The starting design is an 81-residue minibinder that lies against a bacterial VapC family toxin from a type II toxin-antitoxin system. Its second helix makes most of the contacts, helped by the first helix and the N-terminal loop.

Target: MMLIPDTNLLVRLLTQDDPAQFEWAKAVFARESILIPTTIVLETEWVLRYAYKFDKLAIFTAFNMLFGLPNVTLSEPNRVRQAMEWSQAGLDFADSLHLAAVEQGQQFSTFDEKLLAKAKTVTNVWVSSPMDGIS

Starting binder: QWNMREALKMAEEAGEEYEREKREAKKKGGGEEDEERLRRILKFLEMLEALQELHDELEEREERRRERRRRHHHHHHHEEE

This is the structural model for those sequences.
Amino acid sequence: MMLIPDTNLLVRLLTQDDPAQFEWAKAVFARESILIPTTIVLETEWVLRYAYKFDKLAIFTAFNMLFGLPNVTLSEPNRVRQAMEWSQAGLDFADSLHLAAVEQGQQFSTFDEKLLAKAKTVTNVWVSSPMDGIS
Amino acid sequence: QWNMREALKMAEEAGEEYEREKREAKKKGGGEEDEERLRRILKFLEMLEALQELHDELEEREERRRERRRRHHHHHHHEEE
Repeated sequence: MMLIPDTNLLVRLLTQDDPAQFEWAKAVFARESILIPTTIVLETEWVLRYAYKFDKLAIFTAFNMLFGLPNVTLSEPNRVRQAMEWSQAGLDFADSLHLAAVEQGQQFSTFDEKLLAKAKTVTNVWVSSPMDGIS
Repeated sequence: QWNMREALKMAEEAGEEYEREKREAKKKGGGEEDEERLRRILKFLEMLEALQELHDELEEREERRRERRRRHHHHHHHEEE
């Protein structure tokens, strides 16, 4: 049976800030087959960064270990791996996940000039501004 | 693949950094900034230690399963001969 942990279960496992819930979360991860959806990966990164003040290096080191567990499966492992790589190269993780969902022949559109510049140097994704289409 | 080997190396390096920072903080009498830095390193180490514990437990469970399968398979082969 595959179990989907919510964000709080992952946070308790990773931060151990509630010792009783940590022990329950650890037991679940040791016993079950785990499936982690992409949206929960995204929310977990945000919580660890915003609420717990972990930096990118710490979060992605933990993710490499967590996702490397033999009983853990991600819904979109290649998308998450690509997003982590682009985020390590300088992009925000959420932006990296959005960009990693773009397929060949698709174009990512944004008003964010900083994102446009960074994505062009960091990724191979076709990115543009809505304003570029005006002749 | 997920970079387990690199993650374990980083855990080892963080442990060495923690001990180094702890010794330096003792020499300086410990300030608030030094204590906050040490706390962040410790939280990181605790997170990685929990994940390492899970890896070790899961490897131990898999080894016990492999031992049971080997014993069962050997027993079946013997009976069929």

All structures and binding effects here are computed estimates that only experiments could confirm. Each trial alters the parent, meaning the best design so far.

## Trial 1: A7F

Binder Ala7, in helix 1, rests on target Met65. If you tried A7F, what would you anticipate? A large decline in predicted binding. The ring reaches target Asn64 too, but binder Trp2 and Leu48 lose contacts, suggesting that its bulk disturbs the fit.

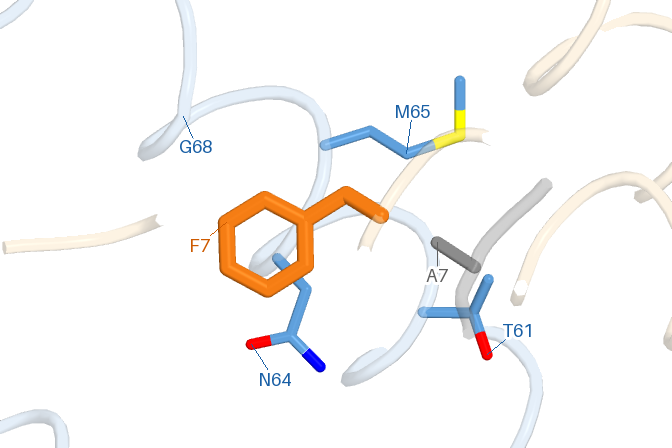
A7F near target Asn64 and Met65, with the old side chain gray, the new one orange and target residues blue. Here and below, any dashes link polar atoms that lie close in one sampled model; a bond that most other predictions lack is treated as absent in the text.

## Trial 2: Q52A/H55N/R61K

In helix 2, Gln52 grazes target Met65, His55 meets target Leu69, and Arg61 hydrogen-bonds to target Ala30's backbone. Is Q52A/H55N/R61K favourable or unfavourable? Favourable, by prediction, so it becomes the parent. Those contacts persist, and binder Leu8 gains target Met65. Packing may be closer, though no single change can be credited.

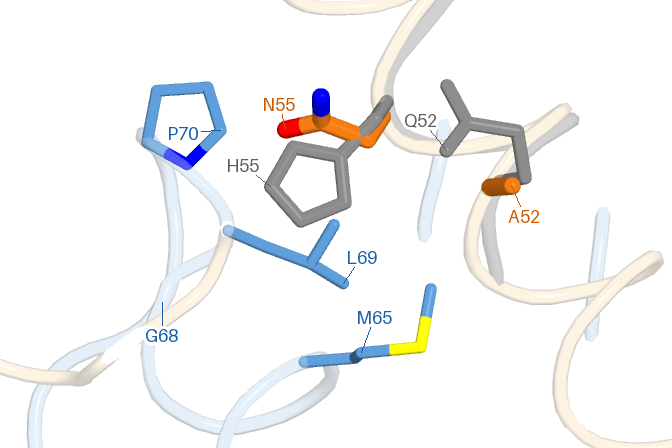
H55N and Q52A near target Met65 and Leu69.

## Trial 3: A50K

Ala50, in helix 2, touches target Phe22. Does A50K hold on more tightly? Seemingly not; its modelled grip loosens. Lysine adds target Gln16, but binder Glu53 loses its salt bridge to target Lys26, perhaps disturbed by the new positive charge.

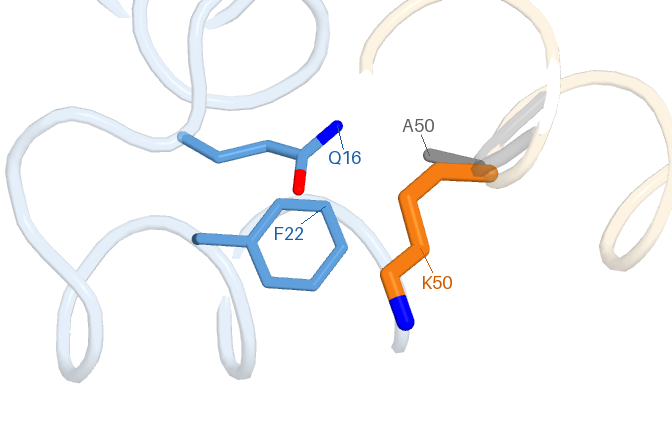
A50K beside target Gln16 and Phe22.

## Trial 4: W2A

The loop's Trp2 spreads over a target patch including Phe67, Leu74 and Pro77. What would you expect from W2A? A predicted decline. Alanine makes no lasting contact, and binder Asn3 loses its hydrogen bond, so the ring probably anchors this parent's loop.

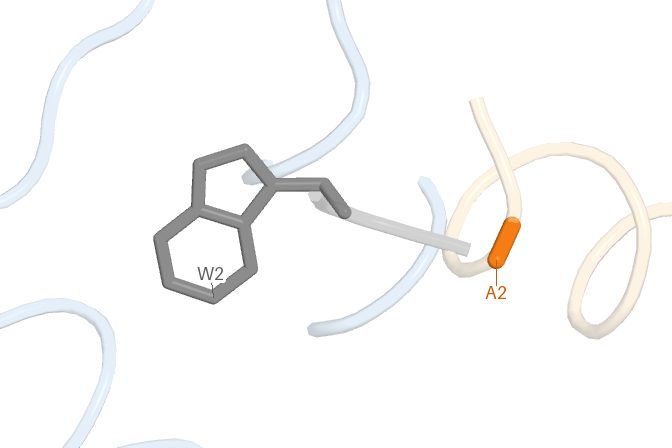
W2A, with the old binder laid onto the new pose.

## Trial 5: E53D

Glu53, in helix 2, pairs with target Lys26. Is E53D favourable or unfavourable? Neither; it looks neutral in the model. The shorter aspartate hardly reaches the lysine, suggesting that this salt bridge contributes little and cannot alone explain trial 3.

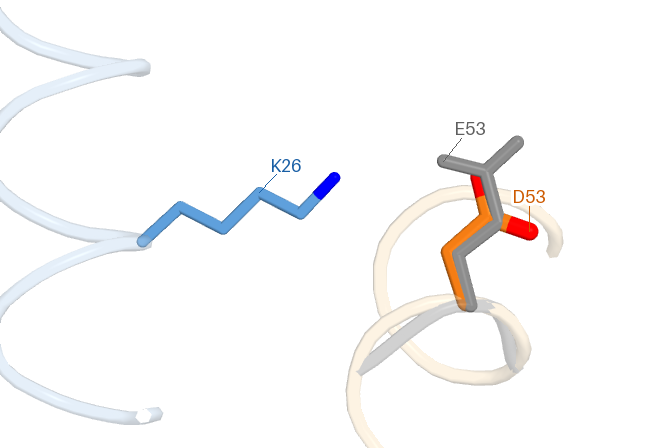
E53D beside target Lys26.

## Trial 6: L51M

Leu51, in helix 2, nestles among target Leu14, Ala62, Met65 and Leu66. Does L51M grip more tightly? Seemingly not; its predicted hold weakens. Methionine trades target Ala62 for Leu13, and binder Leu48 also loses that alanine. Branched leucine may fit this hydrophobic hollow better.

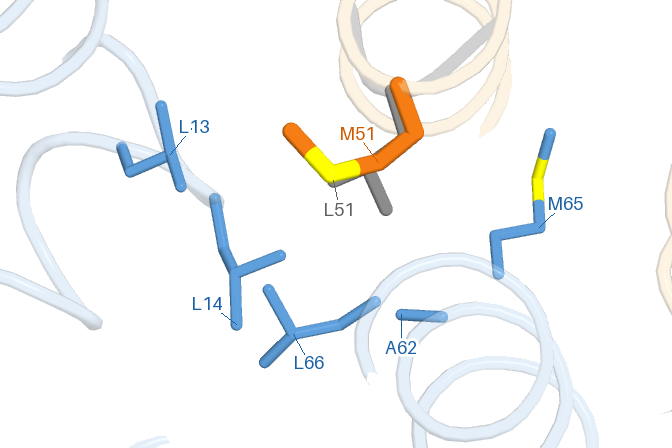
L51M among target Leu13, Leu14, Ala62, Met65 and Leu66.

## Trial 7: W2E/N3D/M10Q/L58A

Binder Trp2 covers its patch, Asn3 bonds to target Asn64, Met10 touches target Leu57 and Thr61, and Leu58 meets target Ala30 and Leu69 through Asn71. What should W2E/N3D/M10Q/L58A bring? A steep predicted decline. Gln10 hydrogen-bonds to target Thr61, but the loop largely disengages and Ala58 keeps only target Pro70. The combined loss of packing probably matters.

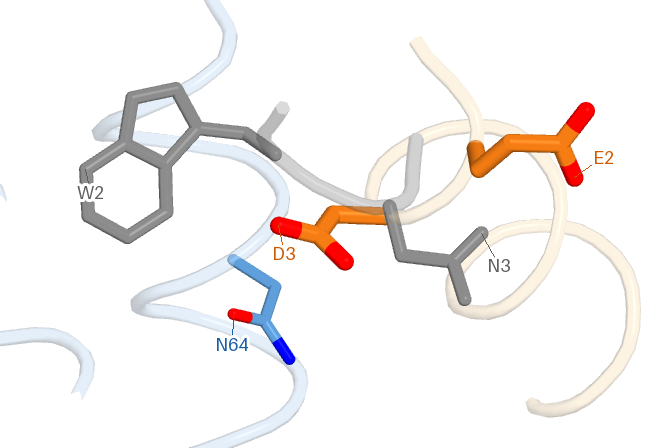
W2E and N3D near target Asn64, with the old binder laid onto the new pose.

## Trial 8: L54I/L58Q/E59D

In helix 2, Leu54 touches target Phe29, Ala30 and Leu69, Leu58 packs alongside, and Glu59 has no stable partner. Is L54I/L58Q/E59D favourable or unfavourable? Unfavourable, as computed. Ile54 trades target Ala30 for Leu13 and Lys26, while Gln58 bonds to target Ala30's backbone but leaves Leu69. That bond may not repay the lost hydrophobic contact.

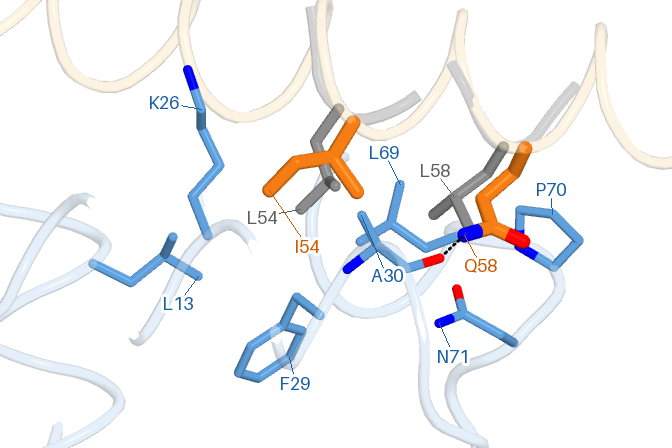
L54I and L58Q near target Phe29, Ala30, Leu69 and Pro70.

## Trial 9: F44P

Phe44, in helix 2, lies on target Ala58 and Thr61. Does F44P hold more firmly? Seemingly not; its modelled grip stays similar, and the parent stands. Proline usually strains a helix, but its new contact with target Phe54 may compensate.

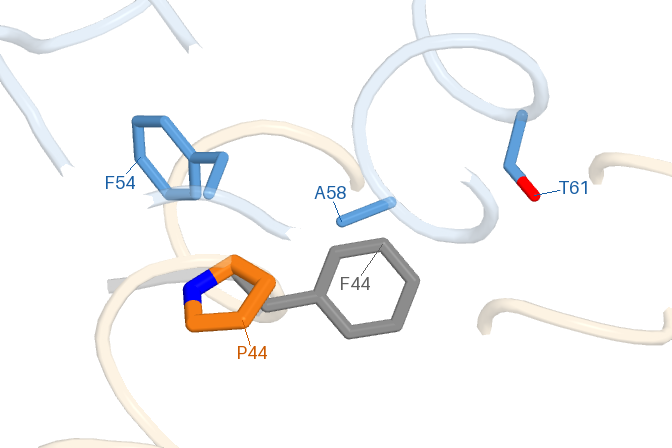
F44P near target Phe54, Ala58 and Thr61.

## Trial 10: A52F

Binder Ala52 only brushes target Met65. What would you anticipate from A52F? Essentially no predicted change, so alanine stays. The ring packs against that methionine while binder Leu8 loses it, apparently an even exchange.

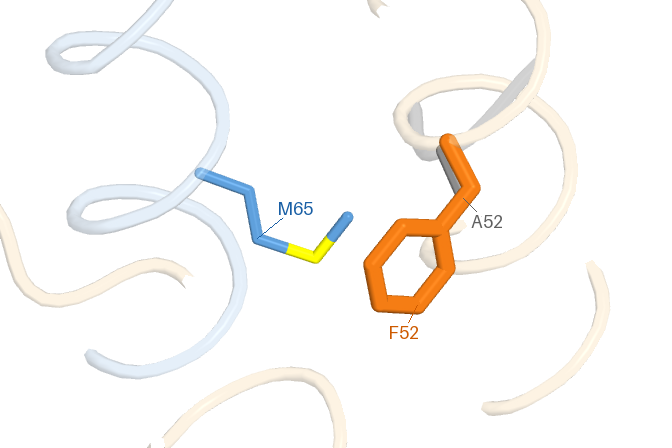
A52F beside target Met65.

## Trial 11: A14V/K43M/E46R/A50L

Ala14, in helix 1, has no lasting contact; in helix 2, Lys43, Glu46 and Ala50 meet target Phe54, Gln16 and Phe22 respectively. Is A14V/K43M/E46R/A50L favourable or unfavourable? Favourable in the prediction, and it becomes the parent. Met43 adds target Thr15 and Tyr52, and Leu50 adds target Leu13 and Lys26. Arg46 keeps the backbone hydrogen bond, and Val14 stays free. Broader nonpolar packing plausibly helps, though the changes are not separated.

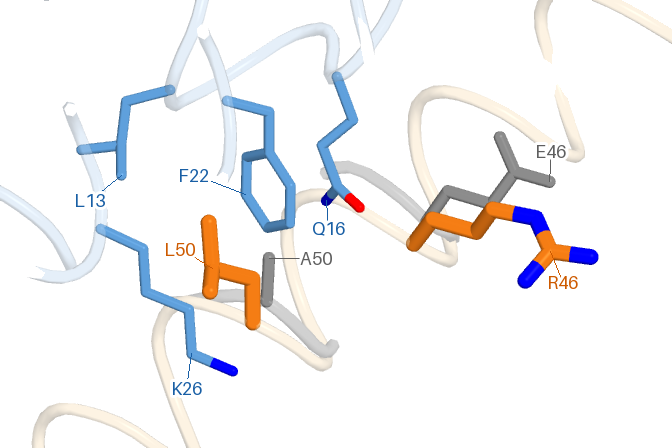
A50L and E46R near target Leu13, Gln16, Phe22 and Lys26.

## Trial 12: N3Q

The loop's Asn3 hydrogen-bonds through its backbone to target Asn64. Does N3Q cling more tightly? Seemingly not; predicted binding is similar, and the parent stays. Glutamine adds some packing and keeps the bond, which does not use the side chain.

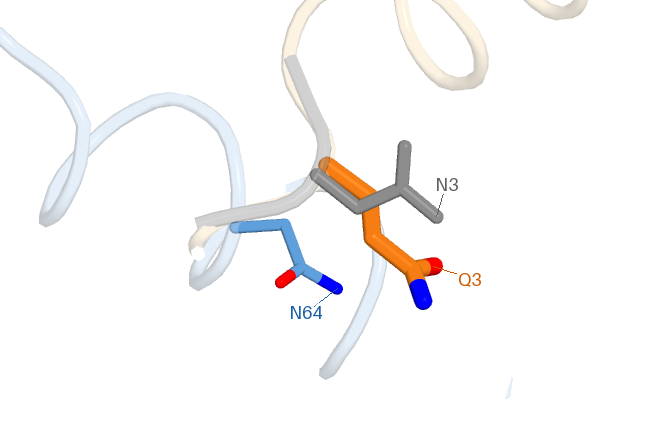
N3Q beside target Asn64.

## Trial 13: R46N/N55D/L58D/K61Y

Binder Arg46 and Lys61 bond to target Gln16 and Ala30 respectively, while binder Asn55 and Leu58 share target Leu69. What would you expect from R46N/N55D/L58D/K61Y? A large predicted decline. The binder cannot be placed reliably, so contacts offer no explanation, though carboxylates beside a hydrophobic patch could be costly.

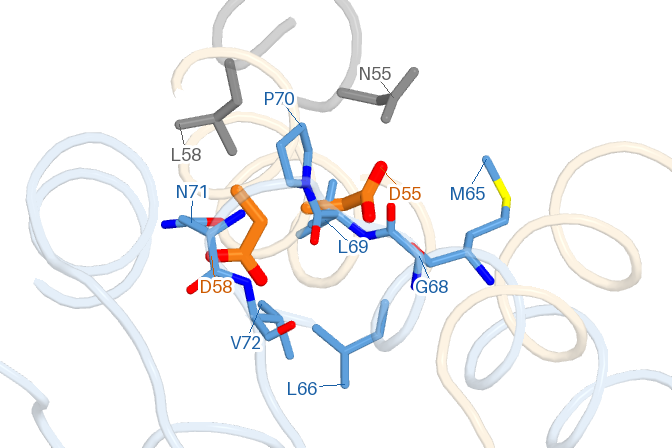
L58D and N55D near target Leu69 and Pro70, with the variant laid onto the parent's pose.

## Trial 14: W2E/A25L/L58A

Binder Trp2 and Leu58 occupy their usual patches, and Ala25, in helix 1, has no steady partner. Is W2E/A25L/L58A favourable or unfavourable? Neither; it is computed as neutral and is not kept. Glu2 and Leu25 make no lasting contact, and Ala58 retains only target Pro70. The contacts leave this tolerance unexplained; perhaps trial 11's added packing makes these sites less important.

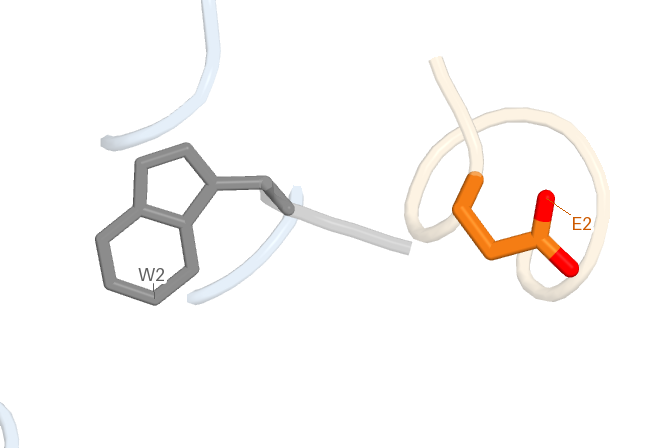
W2E, with the old binder laid onto the new pose.

## Trial 15: M47E

Met47, in helix 2, sits against target Leu14, Phe54 and Ala62. Does M47E hold on more tightly? Seemingly yes, by prediction, and it becomes the parent. Glu47 lies against target Gln16 and bonds to it through its own backbone, while binder Phe44 now covers methionine's former partners. The gain may therefore come from a resettled interface, since glutamate forms no salt bridge.

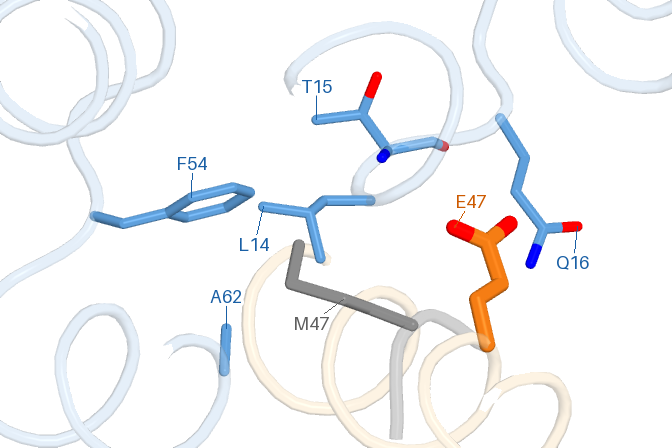
M47E near target Leu14, Gln16, Phe54 and Ala62.

## Trial 16: E13R

Glu13, in helix 1, makes no persistent target contact. What might E13R do? Essentially nothing to predicted binding, so the parent stands. Arginine finds no partner either, which probably explains why reversing the charge matters so little.

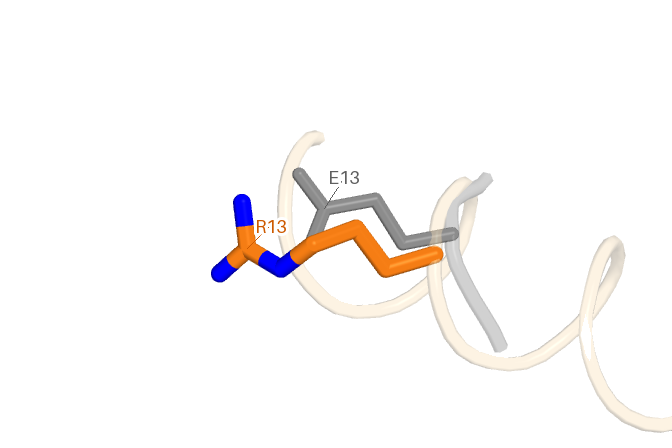
E13R, with no target residue close enough to draw.

## Trial 17: M10Q

Binder Met10 now just grazes target Asn64. Is M10Q favourable or unfavourable? Neither; the model rates it neutral, and methionine stays. Glutamine hydrogen-bonds to that asparagine, perhaps only replacing bonds otherwise made with water.

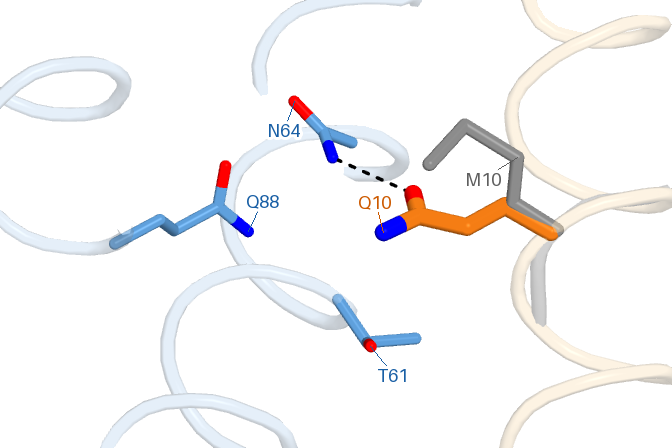
M10Q near target Thr61, Asn64 and Gln88.

## Trial 18: V14G/E17M/R40Q/L45Q

In helix 1, Val14 now touches target Leu57 and Glu17 is free; in helix 2, Arg40 bonds to target Tyr52's backbone and Leu45 meets target Thr61. Does V14G/E17M/R40Q/L45Q grip better? Seemingly not; its predicted hold loosens sharply. Met17 reaches target Leu57 and Gln40 bonds to target Lys53's backbone, but Gly14 and Gln45 lose packing, and binder Phe44 leaves its pocket. Glycine may also weaken helix 1.

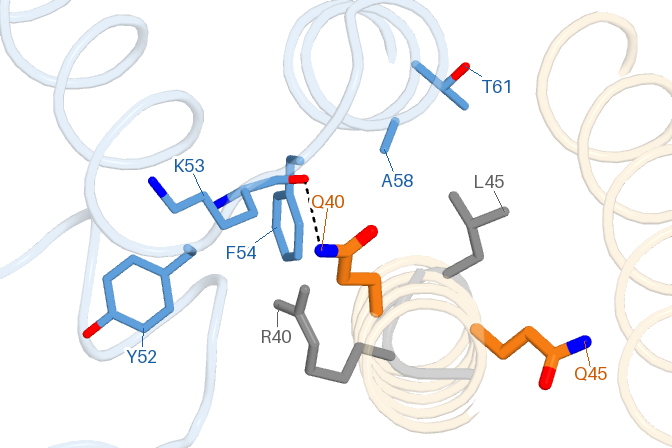
R40Q and L45Q near target Tyr52, Lys53 and Thr61.

## Trial 19: N3Y

The loop's Asn3 now only brushes target Gly68. What would you anticipate from N3Y? A large predicted decline. No dependable pose emerges, so the cause is uncertain; a rigid ring may not fit where flexible glutamine did in an earlier parent.

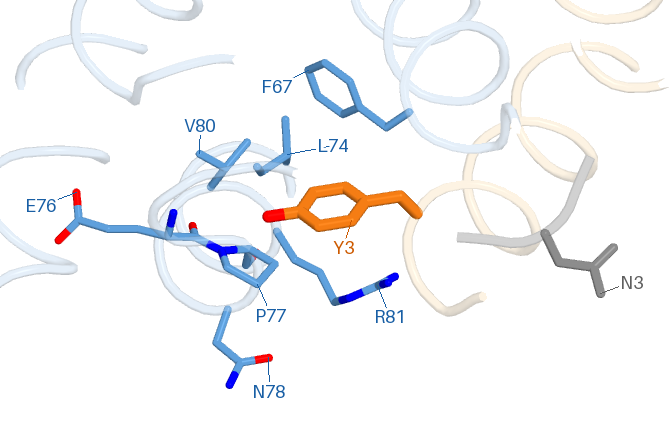
N3Y near target Phe67, Leu74 and Pro77, with the variant laid onto the parent's pose.

## The resulting design

The best design comes from trial 15. It carries A14V/K43M/E46R/M47E/A50L/Q52A/H55N/R61K and is predicted to bind far better than the start, with a confidently modelled interface.

Final binder: QWNMREALKMAEEVGEEYEREKREAKKKGGGEEDEERLRRILMFLRELELLAELNDELEEKEERRRERRRRHHHHHHHEEE

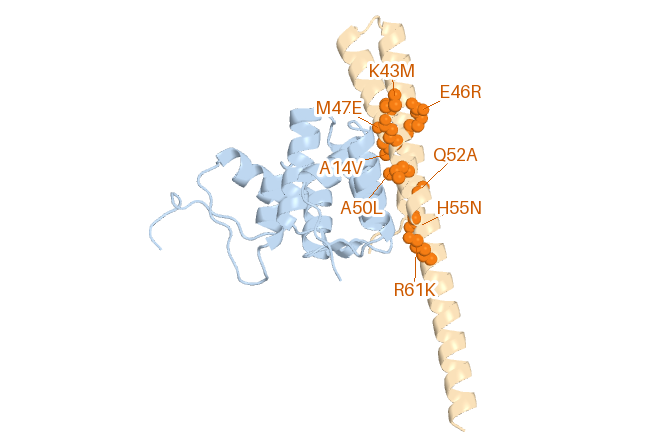
The final complex, with the target pale blue, the binder pale orange and side chains that differ from the start as orange spheres.

The predictions favour a hydrophobic face along binder helix 2. Phe44 sits among target Leu14, Phe54 and Ala62; Leu48 and Leu51 meet target Met65; Leu50 covers target Phe22; and Leu54 and Leu58 flank target Ala30. Helix 1 supports this with small Ala7 and nonpolar Leu8 and Val14, while the value of the binder's aromatic Trp2 seems to depend on the parent.

Polar residues suit the margins. Glutamate is preferred to methionine at binder position 47, Tyr18 and Arg37 engage target Asp55, and Arg40 and Lys61 bond to the target's backbone. In the binder, the predictions discourage aromatic bulk at 3 and 7, lysine at 50, methionine at 51, and combinations that make Leu45 or Leu58 polar.